The target was a bacterial bleomycin resistance protein.

Target sequence: MLGAINHIAICVANLKKSDEFWKPLMDFLGYERTLNSEAISVWESKSTGSATNFWQAKEDHEYKYYAPGLHHIAFNAEQKSEVDDFFNLLQKVGAQVLDTPAKYDHYEPDYYAVYFKDINGFKIELAYTPSAVVNGPKK

Starting antibody Fv, numbered sequentially along each chain: VH: QVQLQESGPGLVKPSQTLSLTCTVSGYSISGGYSWNWIRQHPGKGLEWIGYIDSDGDTNYNPSLKSRVTISRDTSKNQFSLKLSSVTAADTAVYYCARLFDDLSYWGQGTLVTVSS VL: DVVMTQSPLSLPVTLGQPASISCRSSQSLKHKYGPWLIEWFQQRPGQSPRLLIYGLSNRASGVPDRFSGSGSGTDFTLKISRVEAEDVGVYYCYQDLNGTKTFGQGTKLEIK

Co-folded model of the target and the binder:
């Protein structure tokens, strides 16, 4: 599909620790790790083939929320129950939940999402958006 | 500015344990990366022994794994190699190194001779 | 384990002439999203190894541009466009796939 995000590559402060934090979350989100090295960890979606890559940072600069750069990343949920189940997983792994599952009807009627902060301080969302969900997205 | 330096006895008797320490300056060994031991037998190539990473987890060359222990002392910024039950075949120059792309650094190496 | 096989193991070269060293890996070191997991080290006589090339073709800081790396999948080449006296030493290819690190056997470059 022209214009679909092929992959996202994110620098992280400590690759091993980021990968350990993300592993149970990536497993839930349907990703498989296809490369694991000291420089990079690659997670490929089993359903779409897109990827999320974590790169070991070579600089000791601190990530700053609202500075130019990444604001947040949202992963897709196909049902509200997946958002709730993911929230339970976030609690089990001790992740910092920013906003518990809730509706955001002002974005779109029945928009349902959870927000958390990863080990690097990145804001992450899992969102159910009815307009993006059908019996699969239009191909 | 990252520097690594090996230290330890240059002579070890057969059946004893070879023990080496690497002192790191310019970077904290608990701050990231893996911290490696590599050896080079006389007139031969490089053989990776193993590493200890910033979390203290280890990974060893399968051919040496039964005899190797790598440990660290983060308060002294040092990591150490112990190789048990040595023979003359363990005579080599031993290097410590950080192996990470253009941030790779090696110690100067230390010769360890295994002899009666 | 990924096996790294170098050829030749001994490489006599006339000063000013090109040199080429081959390395073959038992598994692909290419990933569609990641860097090539192949590096080259140089060890001059009596010295510790130093990094020459990382990520297939990136020269480390201070490495002259007469050194270049290339390759595909499992076949890799280090080239020196014009050999100088300071290039004498042993060259190693290296891989870091899946946490177990391995070196090639080494190629000894000599001036003939």

All structures and binding effects here were computed, and none was checked by experiment.

## Trial 1: VL Y33P

The VL Y33P variant brought no predicted gain or loss, so the starting design remained the incumbent. In CDR-L1, Tyr33 had rested against target His7, Val42, Glu44 and Ala51 and hydrogen-bonded to the Gly49 backbone. The proline variant could not be placed reliably, leaving its tolerance unexplained.

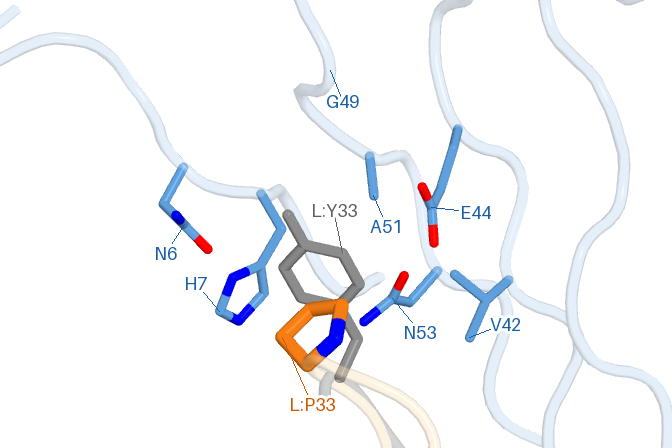
VL Y33P near target His7, Val42 and Gly49, with the old side chain gray, the new one orange and target residues blue. The close-ups each come from a single predicted structure, whose polar contacts are dashed; the text goes by what most predictions agree on, which may be fewer bonds.

## Trial 2: VH S34A + VL K32P

Introducing VH S34A + VL K32P left predicted binding about level, and the incumbent stayed. VH Ser34 had hydrogen-bonded to target Glu38, and VL Lys32 had formed a salt bridge with target Glu44. Neither new side chain could make those bonds, but the pose was too uncertain to show whether anything compensated.

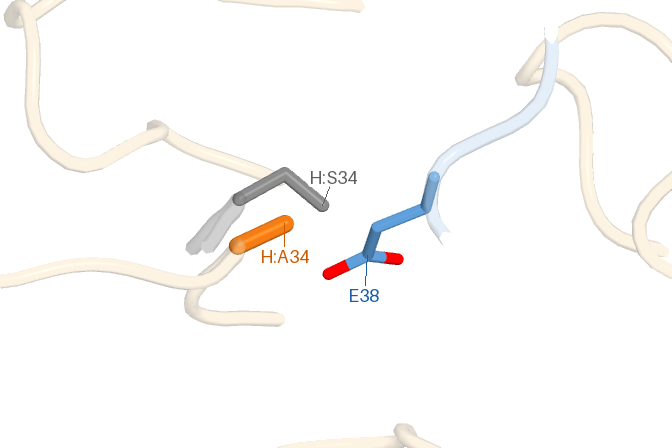
VH S34A beside target Glu38.

## Trial 3: VH G32Q + VL Y33F

For the VH G32Q + VL Y33F variant, modelled binding strength grew, making it the incumbent. In CDR-H1, Gly32 had made no lasting contact, whereas glutamine reached target Asn14 and hydrogen-bonded to Gln56 and the Ala13 backbone. VL Phe33 kept the ring's packing, lost the bond to target Gly49 and bonded through its own backbone to target Asn53. Glutamine's polar reach plausibly helped, though neither mutation was tested alone.

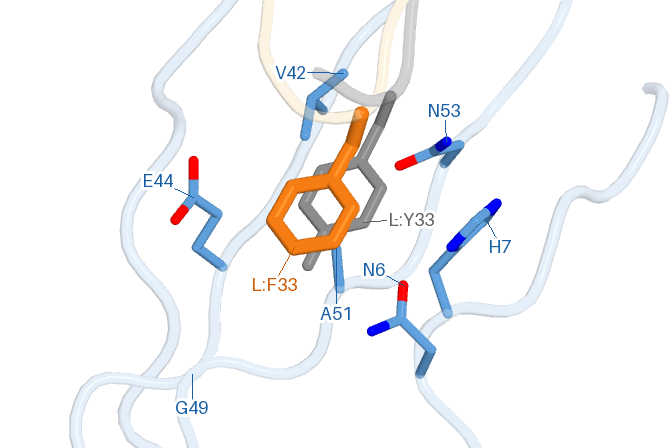
VL Y33F among target His7, Val42, Gly49 and Asn53.

## Trial 4: VH F100L + VH S104A + VL L29F

VH F100L + VH S104A + VL L29F was expected to raise affinity greatly, and all three were carried forward. In CDR-H3, Phe100 had touched target Glu38, Ala39, Gln56 and Lys58, while the smaller leucine kept only Glu38 and Ala39. The other two positions had no stable target contact before or after.

Elsewhere, VL Phe33 added packing against target Gly49 and Ser50, and VH Gln32 moved a hydrogen bond from target Gln56 to Asn14. The loops may have settled into a better fit, but the direct contacts did not explain so large a gain.

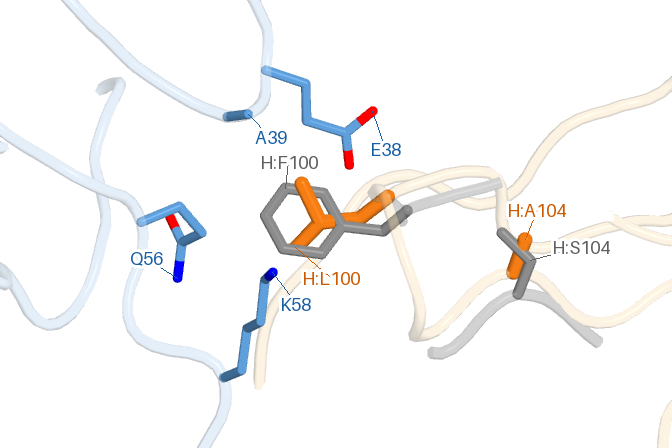
VH F100L + VH S104A with target Glu38, Ala39, Gln56 and Lys58.

## Trial 5: VH Y27K + VL D96K

The VH Y27K + VL D96K variant was dropped, with far weaker predicted binding. VH Lys27 replaced tyrosine's packing and hydrogen bond to target Asp60 with a salt bridge. VL Asp96, despite sitting near the like charge of target Glu38, had bonded to that residue's backbone and packed against Ser37. Lysine only grazed Ser37, suggesting that better charge matching could not make up for lost local fit.

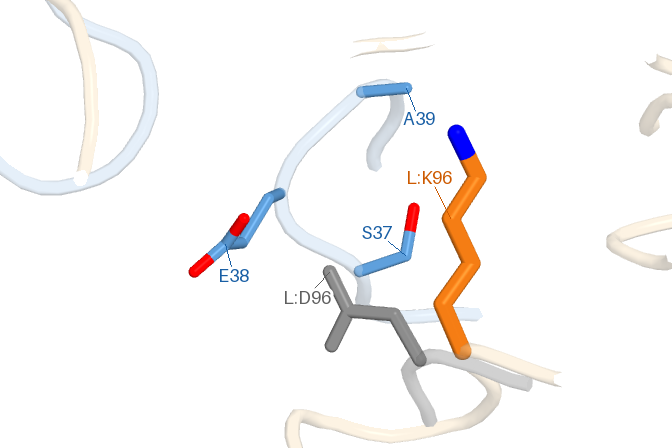
VL D96K beside target Ser37, Glu38 and Ala39.

## Trial 6: VH D101S + VH D102F + VL F33L

Introducing VH D101S + VH D102F + VL F33L sharply lowered computed binding, so the incumbent held. Both CDR-H3 aspartates had formed salt bridges with target Lys58. VH Phe102 still leaned on that lysine, but VH Ser101 merely brushed target Ala39, and VL Leu33 lost the ring's broad packing. Either the missing charges or the missing packing could have been responsible.

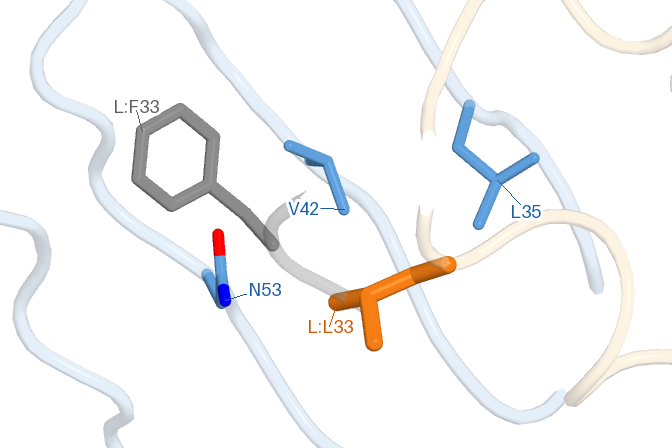
VL F33L near target Leu35, Val42 and Asn53, with the old binder laid onto the new pose.

## Trial 7: VH S34H

For the VH S34H variant, predicted binding strengthened, and it became the incumbent. Serine had by now held target Glu38 only through a backbone hydrogen bond. Histidine kept that and added a side-chain bond and packing, probably because its ring could both donate to the carboxylate and lie against the residue. VH Asp55 also gained a hydrogen bond to target Asn14 and a salt bridge with Lys16.

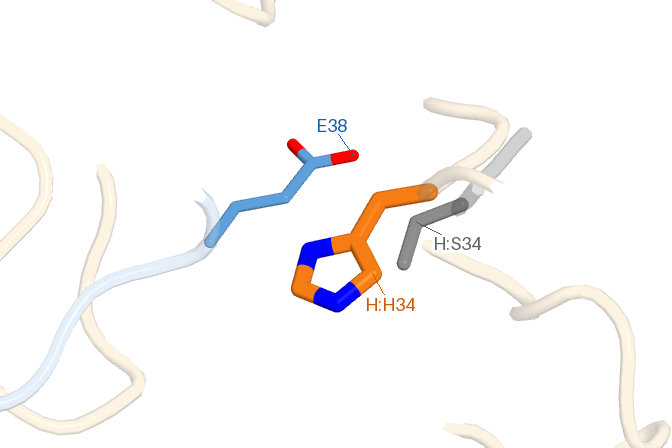
VH S34H beside target Glu38.

## Trial 8: VH Y27F + VH D101Y

VH Y27F + VH D101Y was expected to lower affinity steeply and was discarded. Without the hydroxyl, VH Phe27 lost both the hydrogen bond and the packing with target Asp60. VH Tyr101 lay against target Ala39 and Trp55 instead of pairing with Lys58. The new packing apparently did not repay the lost polar interactions.

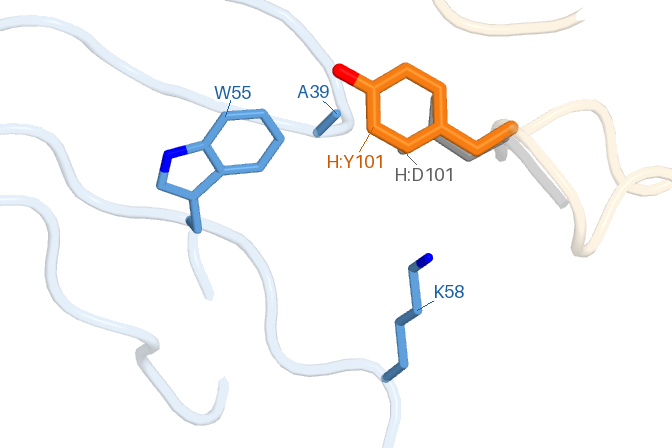
VH D101Y with target Ala39, Trp55 and Lys58.

## Trial 9: VH Q32G + VL F33Y

The VH Q32G + VL F33Y variant was set aside, as it bound worse in the model. This reversal of trial 3 removed VH Gln32's contacts with target Asn14 and Gln56. VL Tyr33 kept all of phenylalanine's contacts and regained the bond to the target Gly49 backbone, which pointed to the missing glutamine as the likelier cause without isolating it.

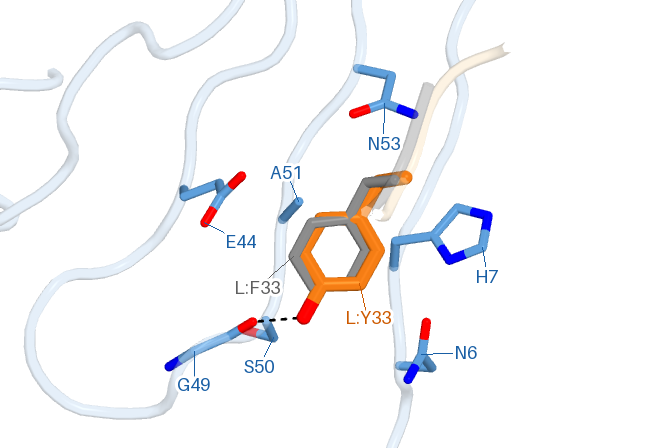
VL F33Y among target His7, Glu44, Gly49 and Asn53.

## Trial 10: VH D55P + VL G34R

Introducing VH D55P + VL G34R greatly reduced predicted binding, and neither was kept. In CDR-H2, Asp55 had bonded to target Asn14 and paired with Lys16 and Lys17, while proline retained only packing against Lys17. VL Arg34 reached target Ile40 and Trp55 where glycine had made only glancing contacts, but neighbouring VL Phe33 lost its hold on target Gly49 and Asn53. Both loops may have paid a price.

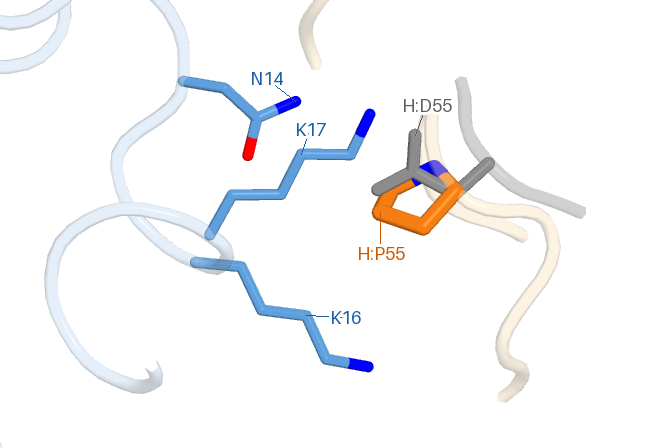
VH D55P near target Asn14, Lys16 and Lys17.

## Trial 11: VH H34F

For the VH H34F variant, computed binding strength shrank, so histidine stayed. Phenylalanine preserved the backbone bond and packing with target Glu38 but could not supply the side-chain hydrogen bond. The salt bridge from VH Asp55 to target Lys16 also disappeared. Together with trial 7, this suggested that histidine's polarity mattered beyond its bulk.

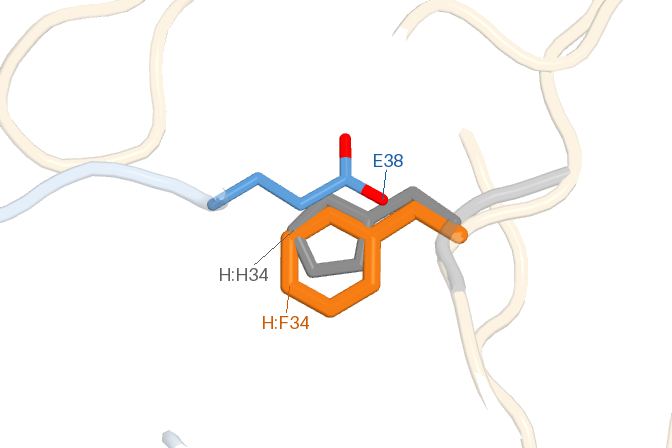
VH H34F beside target Glu38.

## Trial 12: VH Y27R + VL F29M

VH Y27R + VL F29M was expected to lower affinity, and the incumbent stood. VH Arg27 scarcely reached target Asp60, which tyrosine had both bonded to and packed against. VL Phe29 had by this stage settled against target Leu35, a contact methionine lost. Flexible side chains seemed to be poor substitutes for these rings.

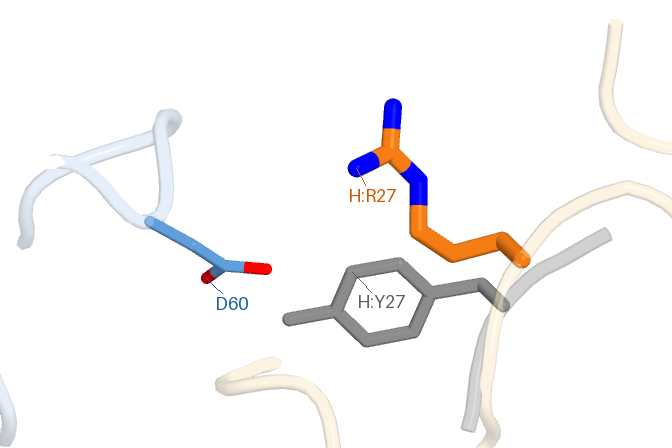
VH Y27R beside target Asp60.

## Trial 13: VH D55N + VH D101A + VL F33M

The VH D55N + VH D101A + VL F33M variant was rejected, with much poorer modelled binding. VH Asn55 kept the hydrogen bond to target Asn14 but lost the salt bridges to Lys16 and Lys17, and VH Ala101 let go of target Lys58. VL Met33 preserved much of the ring's packing, so the missing negative charges were the more plausible explanation.

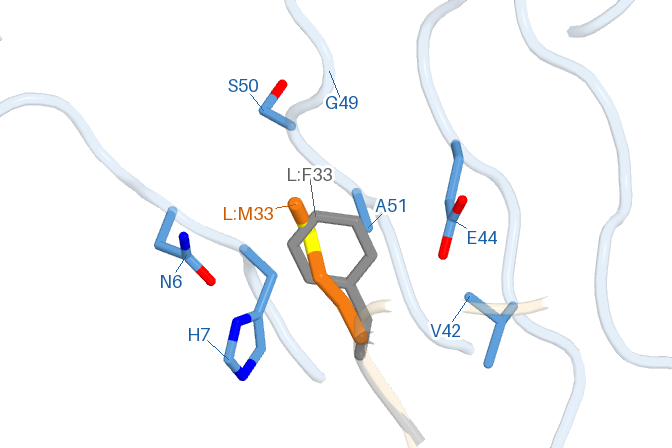
VL F33M among target Asn6, His7, Val42 and Glu44.

## Trial 14: VH D102E + VH L103D + VL F29W

Introducing VH D102E + VH L103D + VL F29W cut predicted binding severely, leaving the incumbent in place. VH Glu102 maintained the salt bridge to target Lys58, but VH Asp103 gave up leucine's packing there, and VL Trp29 lost target Leu35. Lysine has a long hydrocarbon stem, which may have suited a nonpolar neighbour better than another acid.

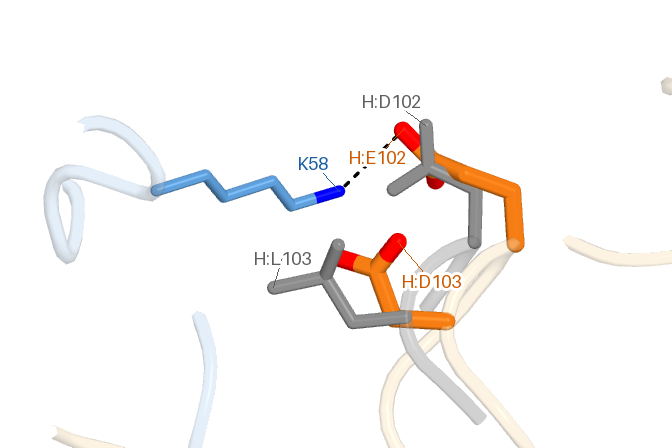
VH D102E + VH L103D around target Lys58.

## Trial 15: VH S54R + VH D55N + VL D96Q

For the VH S54R + VH D55N + VL D96Q variant, modelled binding strength fell sharply, and nothing was carried forward. VH Ser54 had skimmed target Asn14, VH Asp55 had engaged target Asn14, Lys16 and Lys17, and VL Asp96 had held target Ser37 and Glu38. No trustworthy pose emerged, so a poor match between the more positive CDR-H2 and the lysines remained a guess.

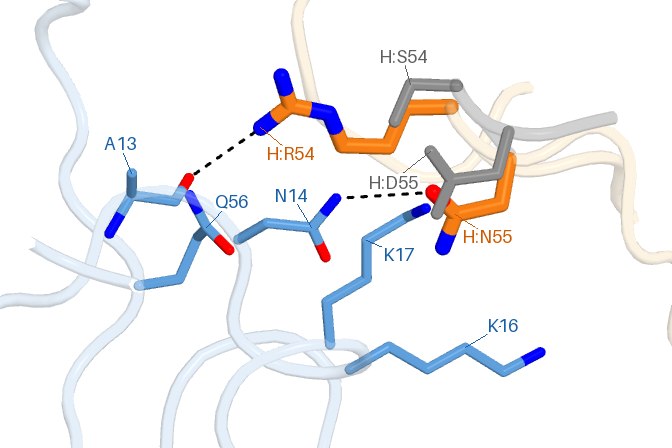
VH S54R + VH D55N near target Asn14, Lys16 and Lys17.

## Trial 16: VH D55E + VH L103I

VH D55E + VH L103I was expected to lower affinity greatly and was not adopted. VH Glu55 retained target Asn14 and Lys17 but lost the Lys16 salt bridge, while VH Ile103 lost leucine's contact with target Lys58. Both mutations preserved chemical class, so side-chain length or branching probably mattered.

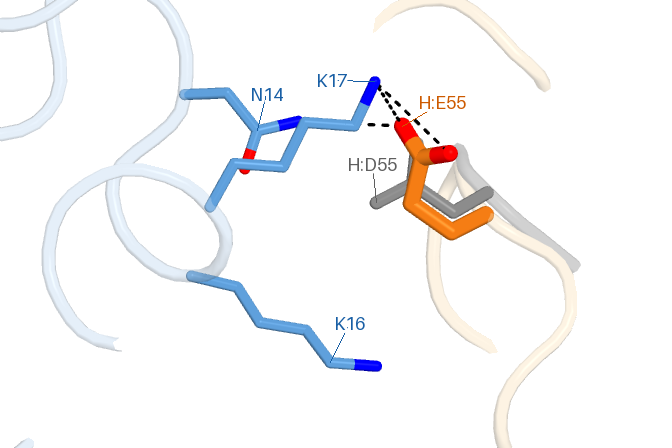
VH D55E near target Asn14, Lys16 and Lys17.

## The final design and what the predictions favored

The best design came from trial 7 and carried VH G32Q + S34H + F100L + S104A and VL L29F + Y33F. It was predicted to bind far better than the start, with a confidently modelled interface.

Final sequence: VH: QVQLQESGPGLVKPSQTLSLTCTVSGYSISGQYHWNWIRQHPGKGLEWIGYIDSDGDTNYNPSLKSRVTISRDTSKNQFSLKLSSVTAADTAVYYCARLLDDLAYWGQGTLVTVSS VL: DVVMTQSPLSLPVTLGQPASISCRSSQSFKHKFGPWLIEWFQQRPGQSPRLLIYGLSNRASGVPDRFSGSGSGTDFTLKISRVEAEDVGVYYCYQDLNGTKTFGQGTKLEIK

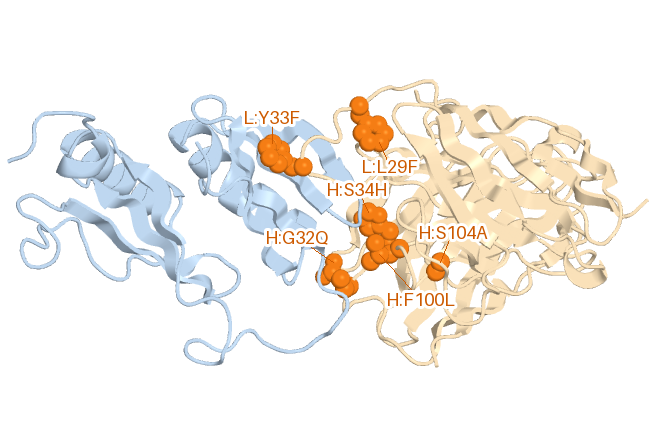
The whole final complex, with the target pale blue, the binder pale orange and side chains that differ from the start as orange spheres.

The predictions favored short acidic side chains facing the target's lysines: VH Asp53, Asp55 and Asp57 at the Lys16 and Lys17 patch, and VH Asp101 and Asp102 at Lys58, with VH Leu103 packed alongside. They also favored hydrogen-bonding side chains in CDR-H1, namely Tyr27 for target Asp60, Gln32 for target Gln56 and His34 for target Glu38. Only histidine's benefit was isolated by single mutations.

For packing, the preferred combination placed VH Leu100 against target Glu38 and Ala39, VL Phe29 against target Leu35, and VL Phe33 across the target strands bearing His7, Val42 and Ala51, although the early tolerance of proline argued against that last ring being essential.

The changes to avoid, judged from combined mutations, were neutralizing or lengthening the lysine-facing aspartates, replacing VH Leu103, and trading the hydrogen bonds of VH Tyr27 or VL Asp96 for a positive charge simply because a target acid lay nearby.